Interviewer: The target is a bacterial TfoX N-terminal domain-containing protein.

Target sequence: MFGGYGLYHCSKFFGIIHKGRLYFKVTPKTISLYKGHGMKPFRPNAKQTLKSFYEMPPDILEDAERLVAWAQEAGKK

Starting antibody Fv: VH: EVQLVESGGGLVQPGRSLRLSCAASGFTFDDYFMHWVRQAPGKGLEWVSGIDDDGPNIDYADSVKGRFTISRDNAKNSLYLQMNSLRAEDTALYYCAKVKPSFYDALARDYYWGQGTLVTVSS VL: DIQMTQSPSSLSASVGDRVTITCRASQSINSYLNWFQHKPGKAPKLLIYGASNLESGVPSRFSGSGSGTDFTLTISSLQPEDFATYYCQQGYLFLFWTFGQGTKLEIK

Designer: Everything said here about structures and binding comes from computational prediction rather than measurement.

Interviewer: Numbering sequentially along the heavy chain (HC) and light chain (LC), what does HC P101L do?

Designer: It is predicted to be highly damaging. HC Pro101, in CDR-H3, rests against target Phe13 and makes a backbone hydrogen bond to target Tyr8. With leucine, no reliable binding pose emerges. Proline's compact ring restricts the backbone, so it may hold the loop in shape for both contacts.

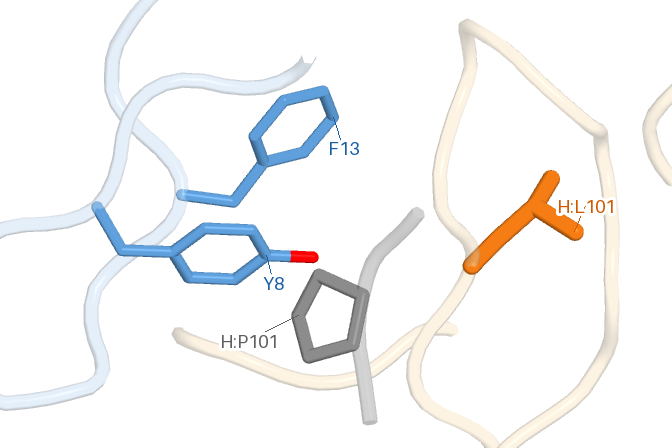
HC P101L beside target Tyr8 and Phe13, with the old side chain gray, the new one orange and target residues blue. Dashes in these pictures mark polar contacts in a single prediction; some don't hold up in repeat predictions, and the text doesn't count them.

Interviewer: What about HC D105Q?

Designer: That is predicted to be neutral. Neither aspartate nor glutamine at this CDR-H3 position keeps a consistent contact with the target. The starting design remains the best design so far.

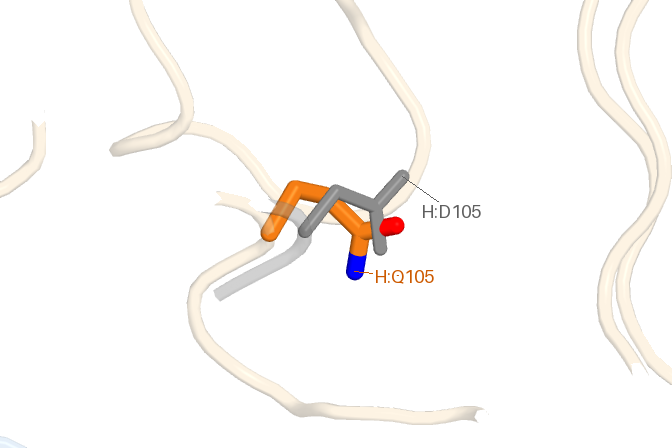
HC D105Q, with no target residue near enough to draw.

Interviewer: And HC T28D together with LC F94M?

Designer: Predicted binding is much weaker. HC Thr28, in CDR-H1, only grazes target Lys77, while LC Phe94, in CDR-L3, lies against target Leu50 and hydrogen-bonds through its backbone to target Gln48. The mutant has no dependable pose. Trading a rigid ring for flexible methionine could loosen that patch, but the edits' effects cannot be separated.

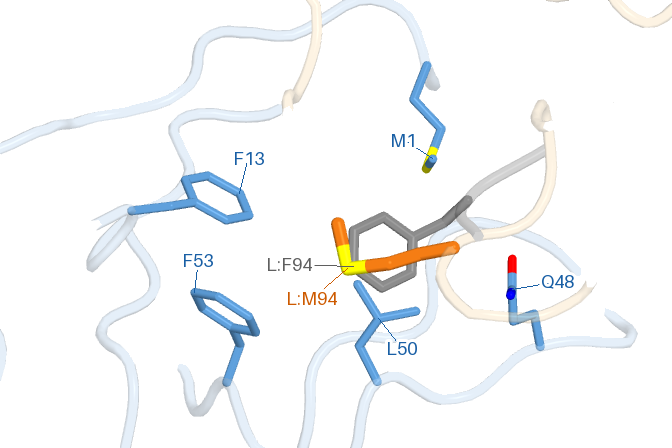
LC F94M with target Met1, Phe13, Gln48, Leu50 and Phe53.

Interviewer: How does HC P56L fare?

Designer: It is predicted to be tolerated, with no real gain. HC Pro56, in CDR-H2, just brushes target Ser52, and leucine makes fuller contact with it. A small polar serine probably offers leucine little hydrophobic surface to bury. The edit is not kept.

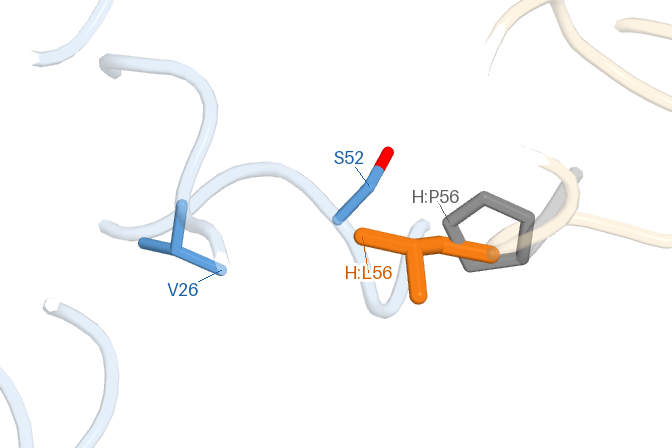
HC P56L near target Val26 and Ser52.

Interviewer: What happens with HC Y104V?

Designer: The mutant is predicted to bind more weakly. HC Tyr104, in CDR-H3, covers target Gly3 and Gly4, and with valine the pose becomes uncertain. Glycines leave their backbone exposed to a flat ring, and short, branched valine may be unable to cover it.

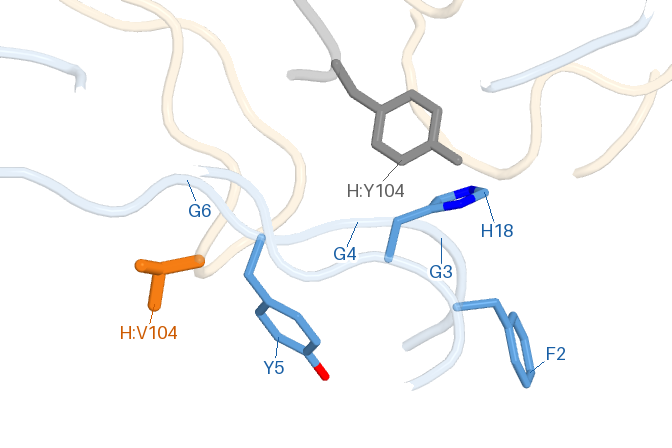
HC Y104V laid onto the earlier design's pose, near target Phe2, Gly3, Gly4 and His18.

Interviewer: Take HC D52R/F103L.

Designer: The pair is predicted to be severely deleterious. HC Asp52, in CDR-H2, lightly touches target Ser52. HC Phe103, in CDR-H3, nestles among target Gly4, Ile16, His18, Phe42, Pro44 and Leu50. No convincing pose remains. Leucine might underfill that largely hydrophobic pocket, and arginine adds positive charge to a loop facing target lysines. Either could be responsible.

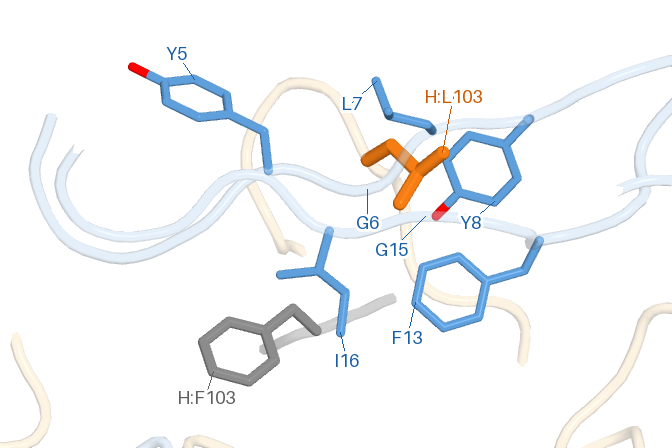
HC F103L laid onto the earlier design's pose, near target Tyr8, Phe13 and Ile16.

Interviewer: What does HC D54E change?

Designer: It is predicted to be harmless, though no improvement. HC Asp54, in CDR-H2, forms salt bridges with target Lys12 and Lys25. Glutamate keeps these, giving up only the close packing against Lys25. The flexible lysines seem able to accommodate either length of acid. Aspartate stays.

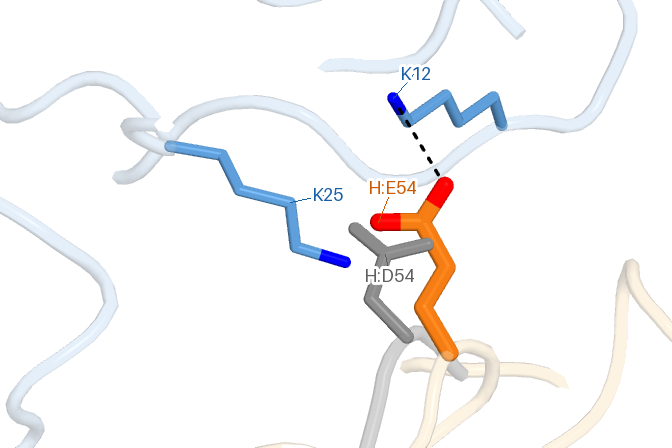
HC D54E with target Lys12 and Lys25.

Interviewer: And HC T28E?

Designer: Predicted binding is about the same. Threonine's glancing contact with target Lys77 disappears, and glutamate finds no lasting partner, despite its complementary charge. Elsewhere, HC Tyr104 gains a hydrogen bond to the backbone of target Gly3, without evident benefit. Position 28 looks peripheral, and the edit is left out.

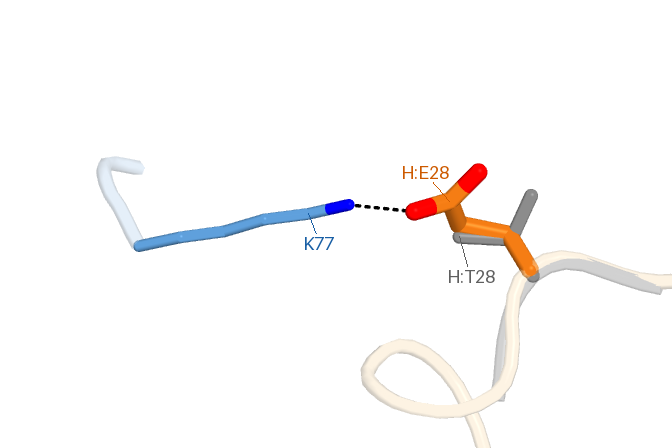
HC T28E near target Lys77.

Interviewer: How about HC F103T with LC F96S?

Designer: Together they are predicted to be very harmful. HC Phe103 fills the hydrophobic pocket, whereas LC Phe96, in CDR-L3, only skims target Gln48. With small polar side chains at both, the mutant cannot be placed with confidence. An emptied pocket is a plausible cause, although LC Phe96 might also support its own loop.

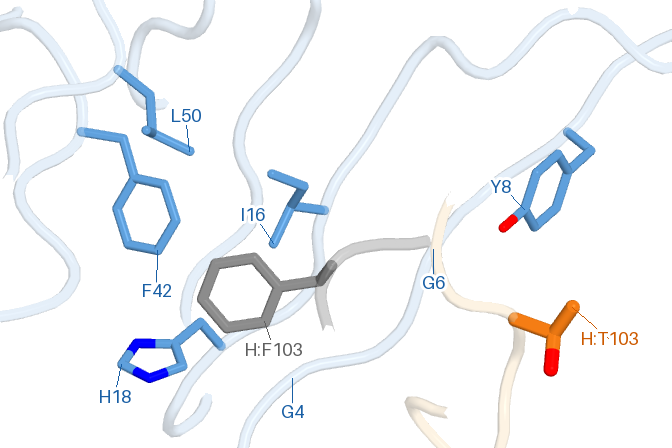
HC F103T laid onto the earlier design's pose, among target Ile16, His18, Phe42 and Leu50.

Interviewer: What comes of HC N57D with LC F96P?

Designer: This mutant is predicted to bind far more weakly. HC Asn57, in CDR-H2, sits against target Leu50 and hydrogen-bonds to target Ser52 and the backbone of target Lys51. Those contacts, and LC Phe96's light touch on Gln48, give way to an unreliable pose. Aspartate lacks asparagine's hydrogen-bond donor, and proline may distort CDR-L3, so the blame is unresolved.

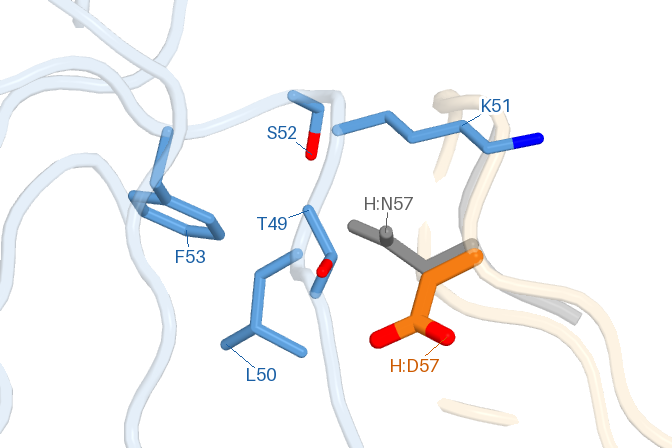
HC N57D laid onto the earlier design's pose, beside target Leu50, Lys51 and Ser52.

Interviewer: What about HC P56L/N57E?

Designer: That is predicted to be advantageous, and it becomes the best design so far. HC Leu56 again leans on target Ser52. HC Glu57 retains asparagine's contacts, and adds packing against Ser52 and a hydrogen bond to its backbone. The interface also shifts: HC Asp52 takes over from HC Asp53 in pairing with target Lys25, and HC Phe103 eases away from target Gly4 and His18.

Since P56L alone was neutral, I infer that glutamate's longer reach matters, although it may need the leucine beside it.

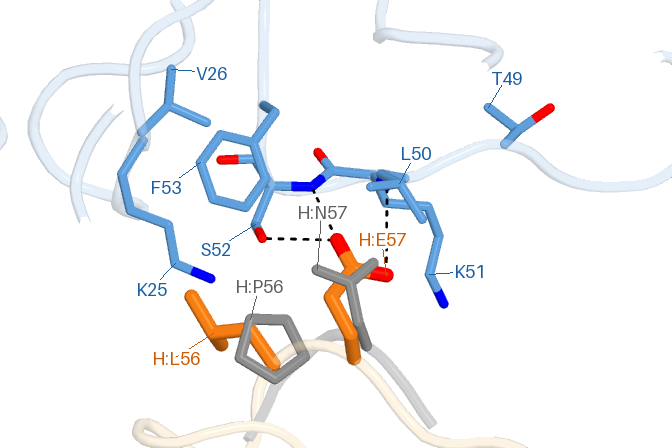
HC P56L/N57E with target Lys25, Leu50, Lys51 and Ser52.

Interviewer: On that background, what does LC N30F/F94Y do?

Designer: Predicted binding is much weaker. LC Asn30, in CDR-L1, hardly reaches target Gly3, while LC Phe94 engages target Gln48 and Leu50. The mutant yields no trustworthy pose. Tyrosine's hydroxyl may sit poorly in hydrophobic surroundings, or the new ring at position 30 may crowd the interface.

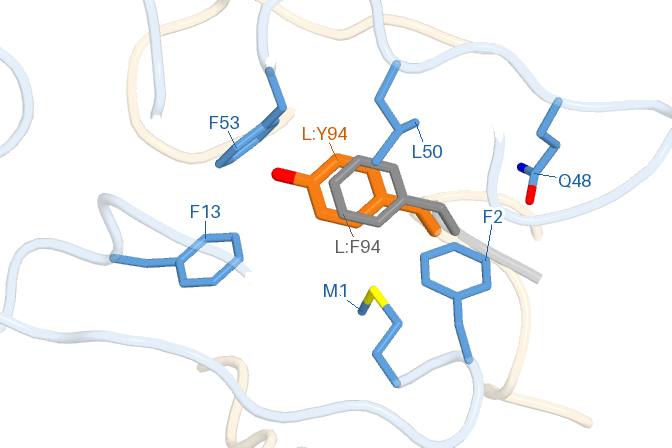
LC F94Y with target Phe13, Gln48, Leu50 and Phe53.

Interviewer: And HC P101Y/Y104I?

Designer: The combination is predicted to be strongly deleterious. Going in, HC Pro101 holds target Tyr8 and Phe13, and HC Tyr104 now only brushes target Gly4. Afterwards the pose is unresolved. The result fits both a need for proline's constraint and a dislike of branched aliphatic side chains at 104, without distinguishing them.

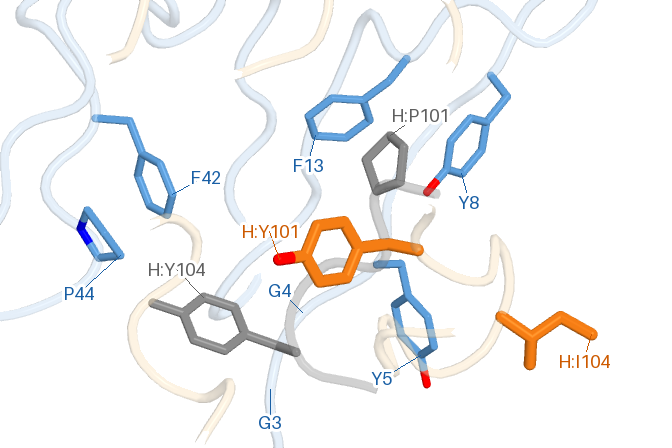
HC P101Y/Y104I laid onto the earlier design's pose, near target Gly3, Gly4, Tyr8 and Phe13.

Interviewer: What is the effect of LC F96Y?

Designer: It is predicted to be neutral. Tyrosine grazes target Gln48 just as phenylalanine does, and HC Phe103 regains contact with target Gly4. There seems to be room for the hydroxyl but no useful partner for it, and the edit is not carried forward.

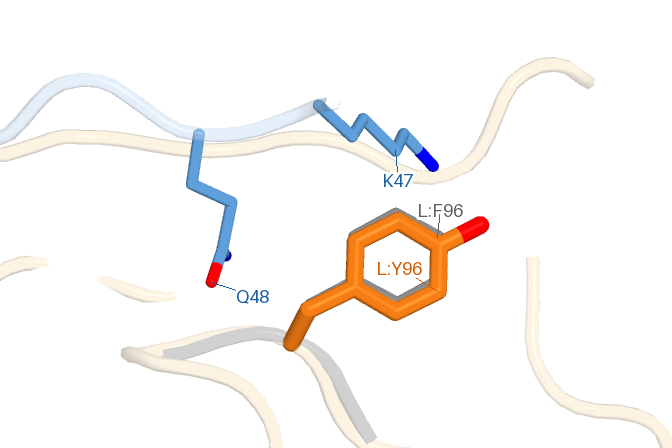
LC F96Y near target Lys47 and Gln48.

Interviewer: What about HC D105Q, now added to HC P56L/N57E?

Designer: Here it is predicted to be beneficial, and the mutant becomes the best design so far. Neither side chain makes sustained contact with the target, so the contacts do not explain the gain. Removing the charge might influence CDR-H3 indirectly. Because the same edit was neutral in the starting design, any benefit appears to depend on the background.

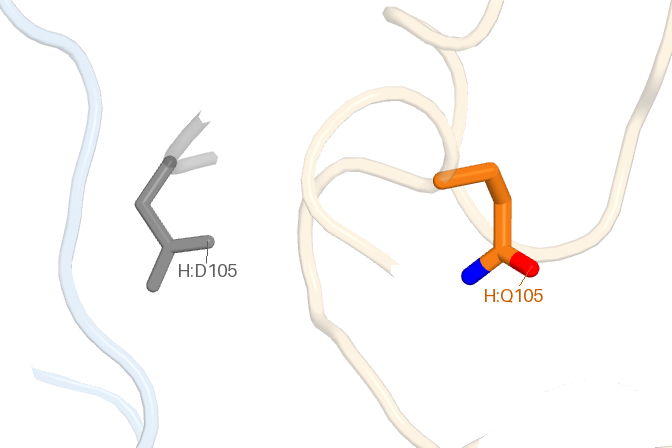
HC D105Q with the old binder laid onto the new pose and no target residue near enough to draw.

Interviewer: How does HC D53E do?

Designer: It is predicted to be highly damaging. HC Asp53, in CDR-H2, forms a salt bridge with target Lys12. Glutamate loses it and merely skims target Phe13 and Lys25, while HC Asp54 loses its own bridge to Lys12. The charge is unchanged, so the extra methylene probably upsets the geometry of this acidic cluster.

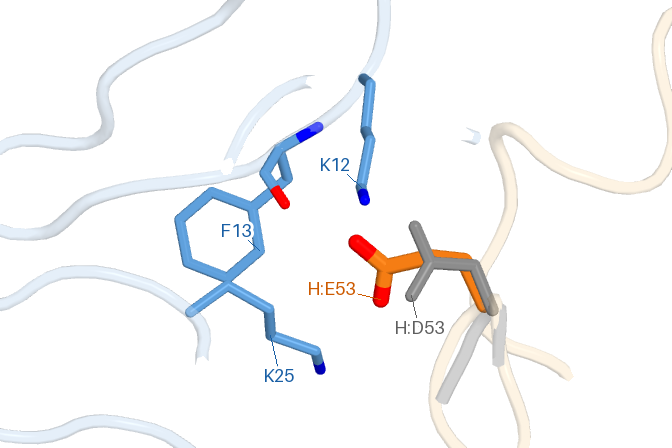
HC D53E with target Lys12, Phe13 and Lys25.

Interviewer: And HC P101R?

Designer: The mutant is predicted to bind far more weakly. Proline's contacts with target Tyr8 and Phe13 vanish. Arginine instead lies along target Ser11 and Lys12, hydrogen-bonds to the Ser11 backbone, and brings its positive charge close to target Lys77. LC Phe94 picks up contact with Phe13, which does not compensate. Repulsion may contribute, but uncharged leucine was also damaging, so losing proline is the likelier common cause.

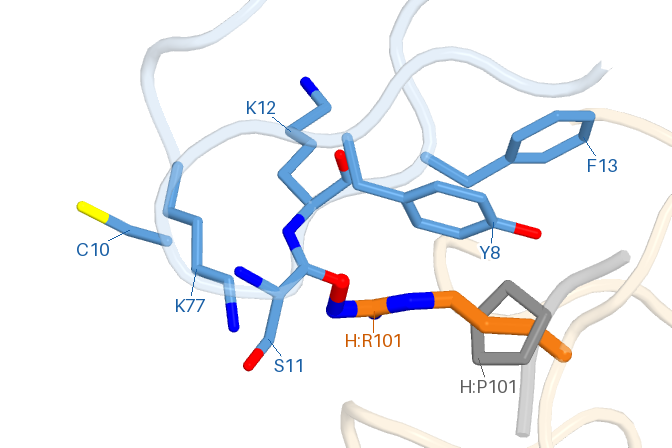
HC P101R among target Tyr8, Ser11, Lys12, Phe13 and Lys77.

Interviewer: What happens with HC E57D and LC F96Y together?

Designer: Predicted binding is weaker. HC Asp57 keeps glutamate's hydrogen bonds and its contact with target Leu50, but packs against target Lys51 instead of Ser52. LC Tyr96 still only grazes target Gln48. Nearby, HC Asp52 gains a hydrogen bond to target Ser52 and HC Asp53 a salt bridge to target Lys25, while HC Asp54 loses target Lys12.

F96Y was neutral before D105Q was added, so suspicion falls on the shorter aspartate, which may draw CDR-H2 into a less favorable arrangement.

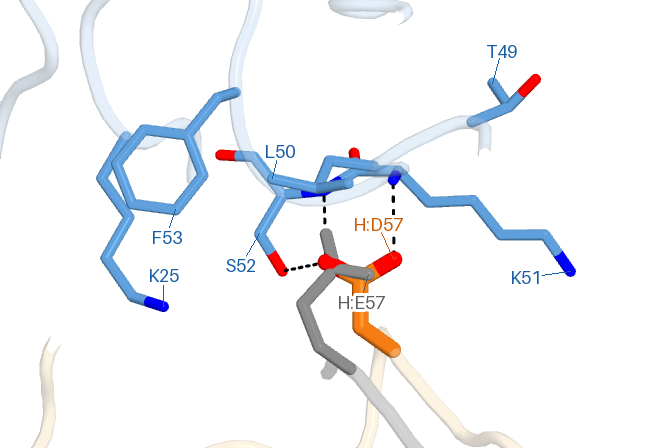
HC E57D with target Lys25, Leu50, Lys51 and Ser52.

Interviewer: Which design is best overall?

Designer: The one carrying HC P56L/N57E/D105Q, with the LC unchanged. It is predicted to bind much more tightly than the starting design, though its modelled interface is only moderately confident.

Final sequences: VH: EVQLVESGGGLVQPGRSLRLSCAASGFTFDDYFMHWVRQAPGKGLEWVSGIDDDGLEIDYADSVKGRFTISRDNAKNSLYLQMNSLRAEDTALYYCAKVKPSFYQALARDYYWGQGTLVTVSS VL: DIQMTQSPSSLSASVGDRVTITCRASQSINSYLNWFQHKPGKAPKLLIYGASNLESGVPSRFSGSGSGTDFTLTISSLQPEDFATYYCQQGYLFLFWTFGQGTKLEIK

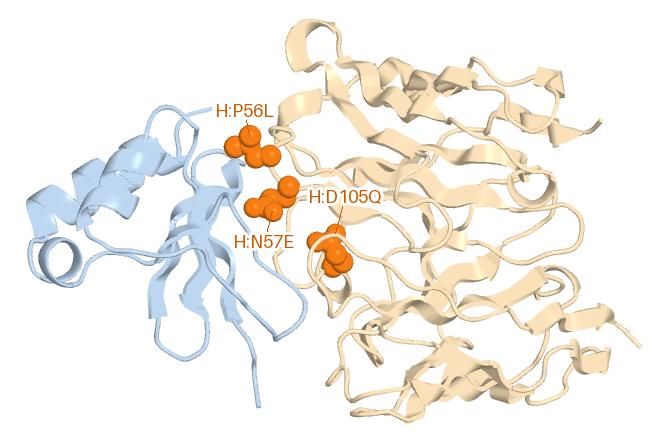
The whole final complex, with the target pale blue, the binder pale orange and side chains that differ from the start as orange spheres.

Interviewer: What does this target want from a binder?

Designer: The predictions favor acidic side chains facing its lysines: HC Asp31 at target Lys77, and HC Asp52, Asp53 and Asp54 around target Lys12 and Lys25. Length matters by position. HC 53 prefers aspartate, HC 54 accepts either acid, and HC 57 does best with glutamate, alongside HC Leu56, reaching the target's Leu50 to Ser52 stretch. Glutamine at HC 105 is favored on that background, for unclear reasons.

They also favor retaining the hydrophobic contacts. HC Pro101 meets target Tyr8 and Phe13, with HC Phe33 also against Phe13. HC Phe103 fills the pocket of target Ile16, His18, Phe42, Pro44 and Leu50, and LC Leu93 and Phe94 cover target Gln48 and Leu50. The case for keeping HC Phe103 and LC Phe94 rests on their contacts and on paired edits only.

The predictions argue against replacing HC Pro101, lengthening HC Asp53, shortening HC Glu57 or swapping HC Tyr104 for a branched aliphatic residue. More tentatively, they discourage positive charge near the target's lysines.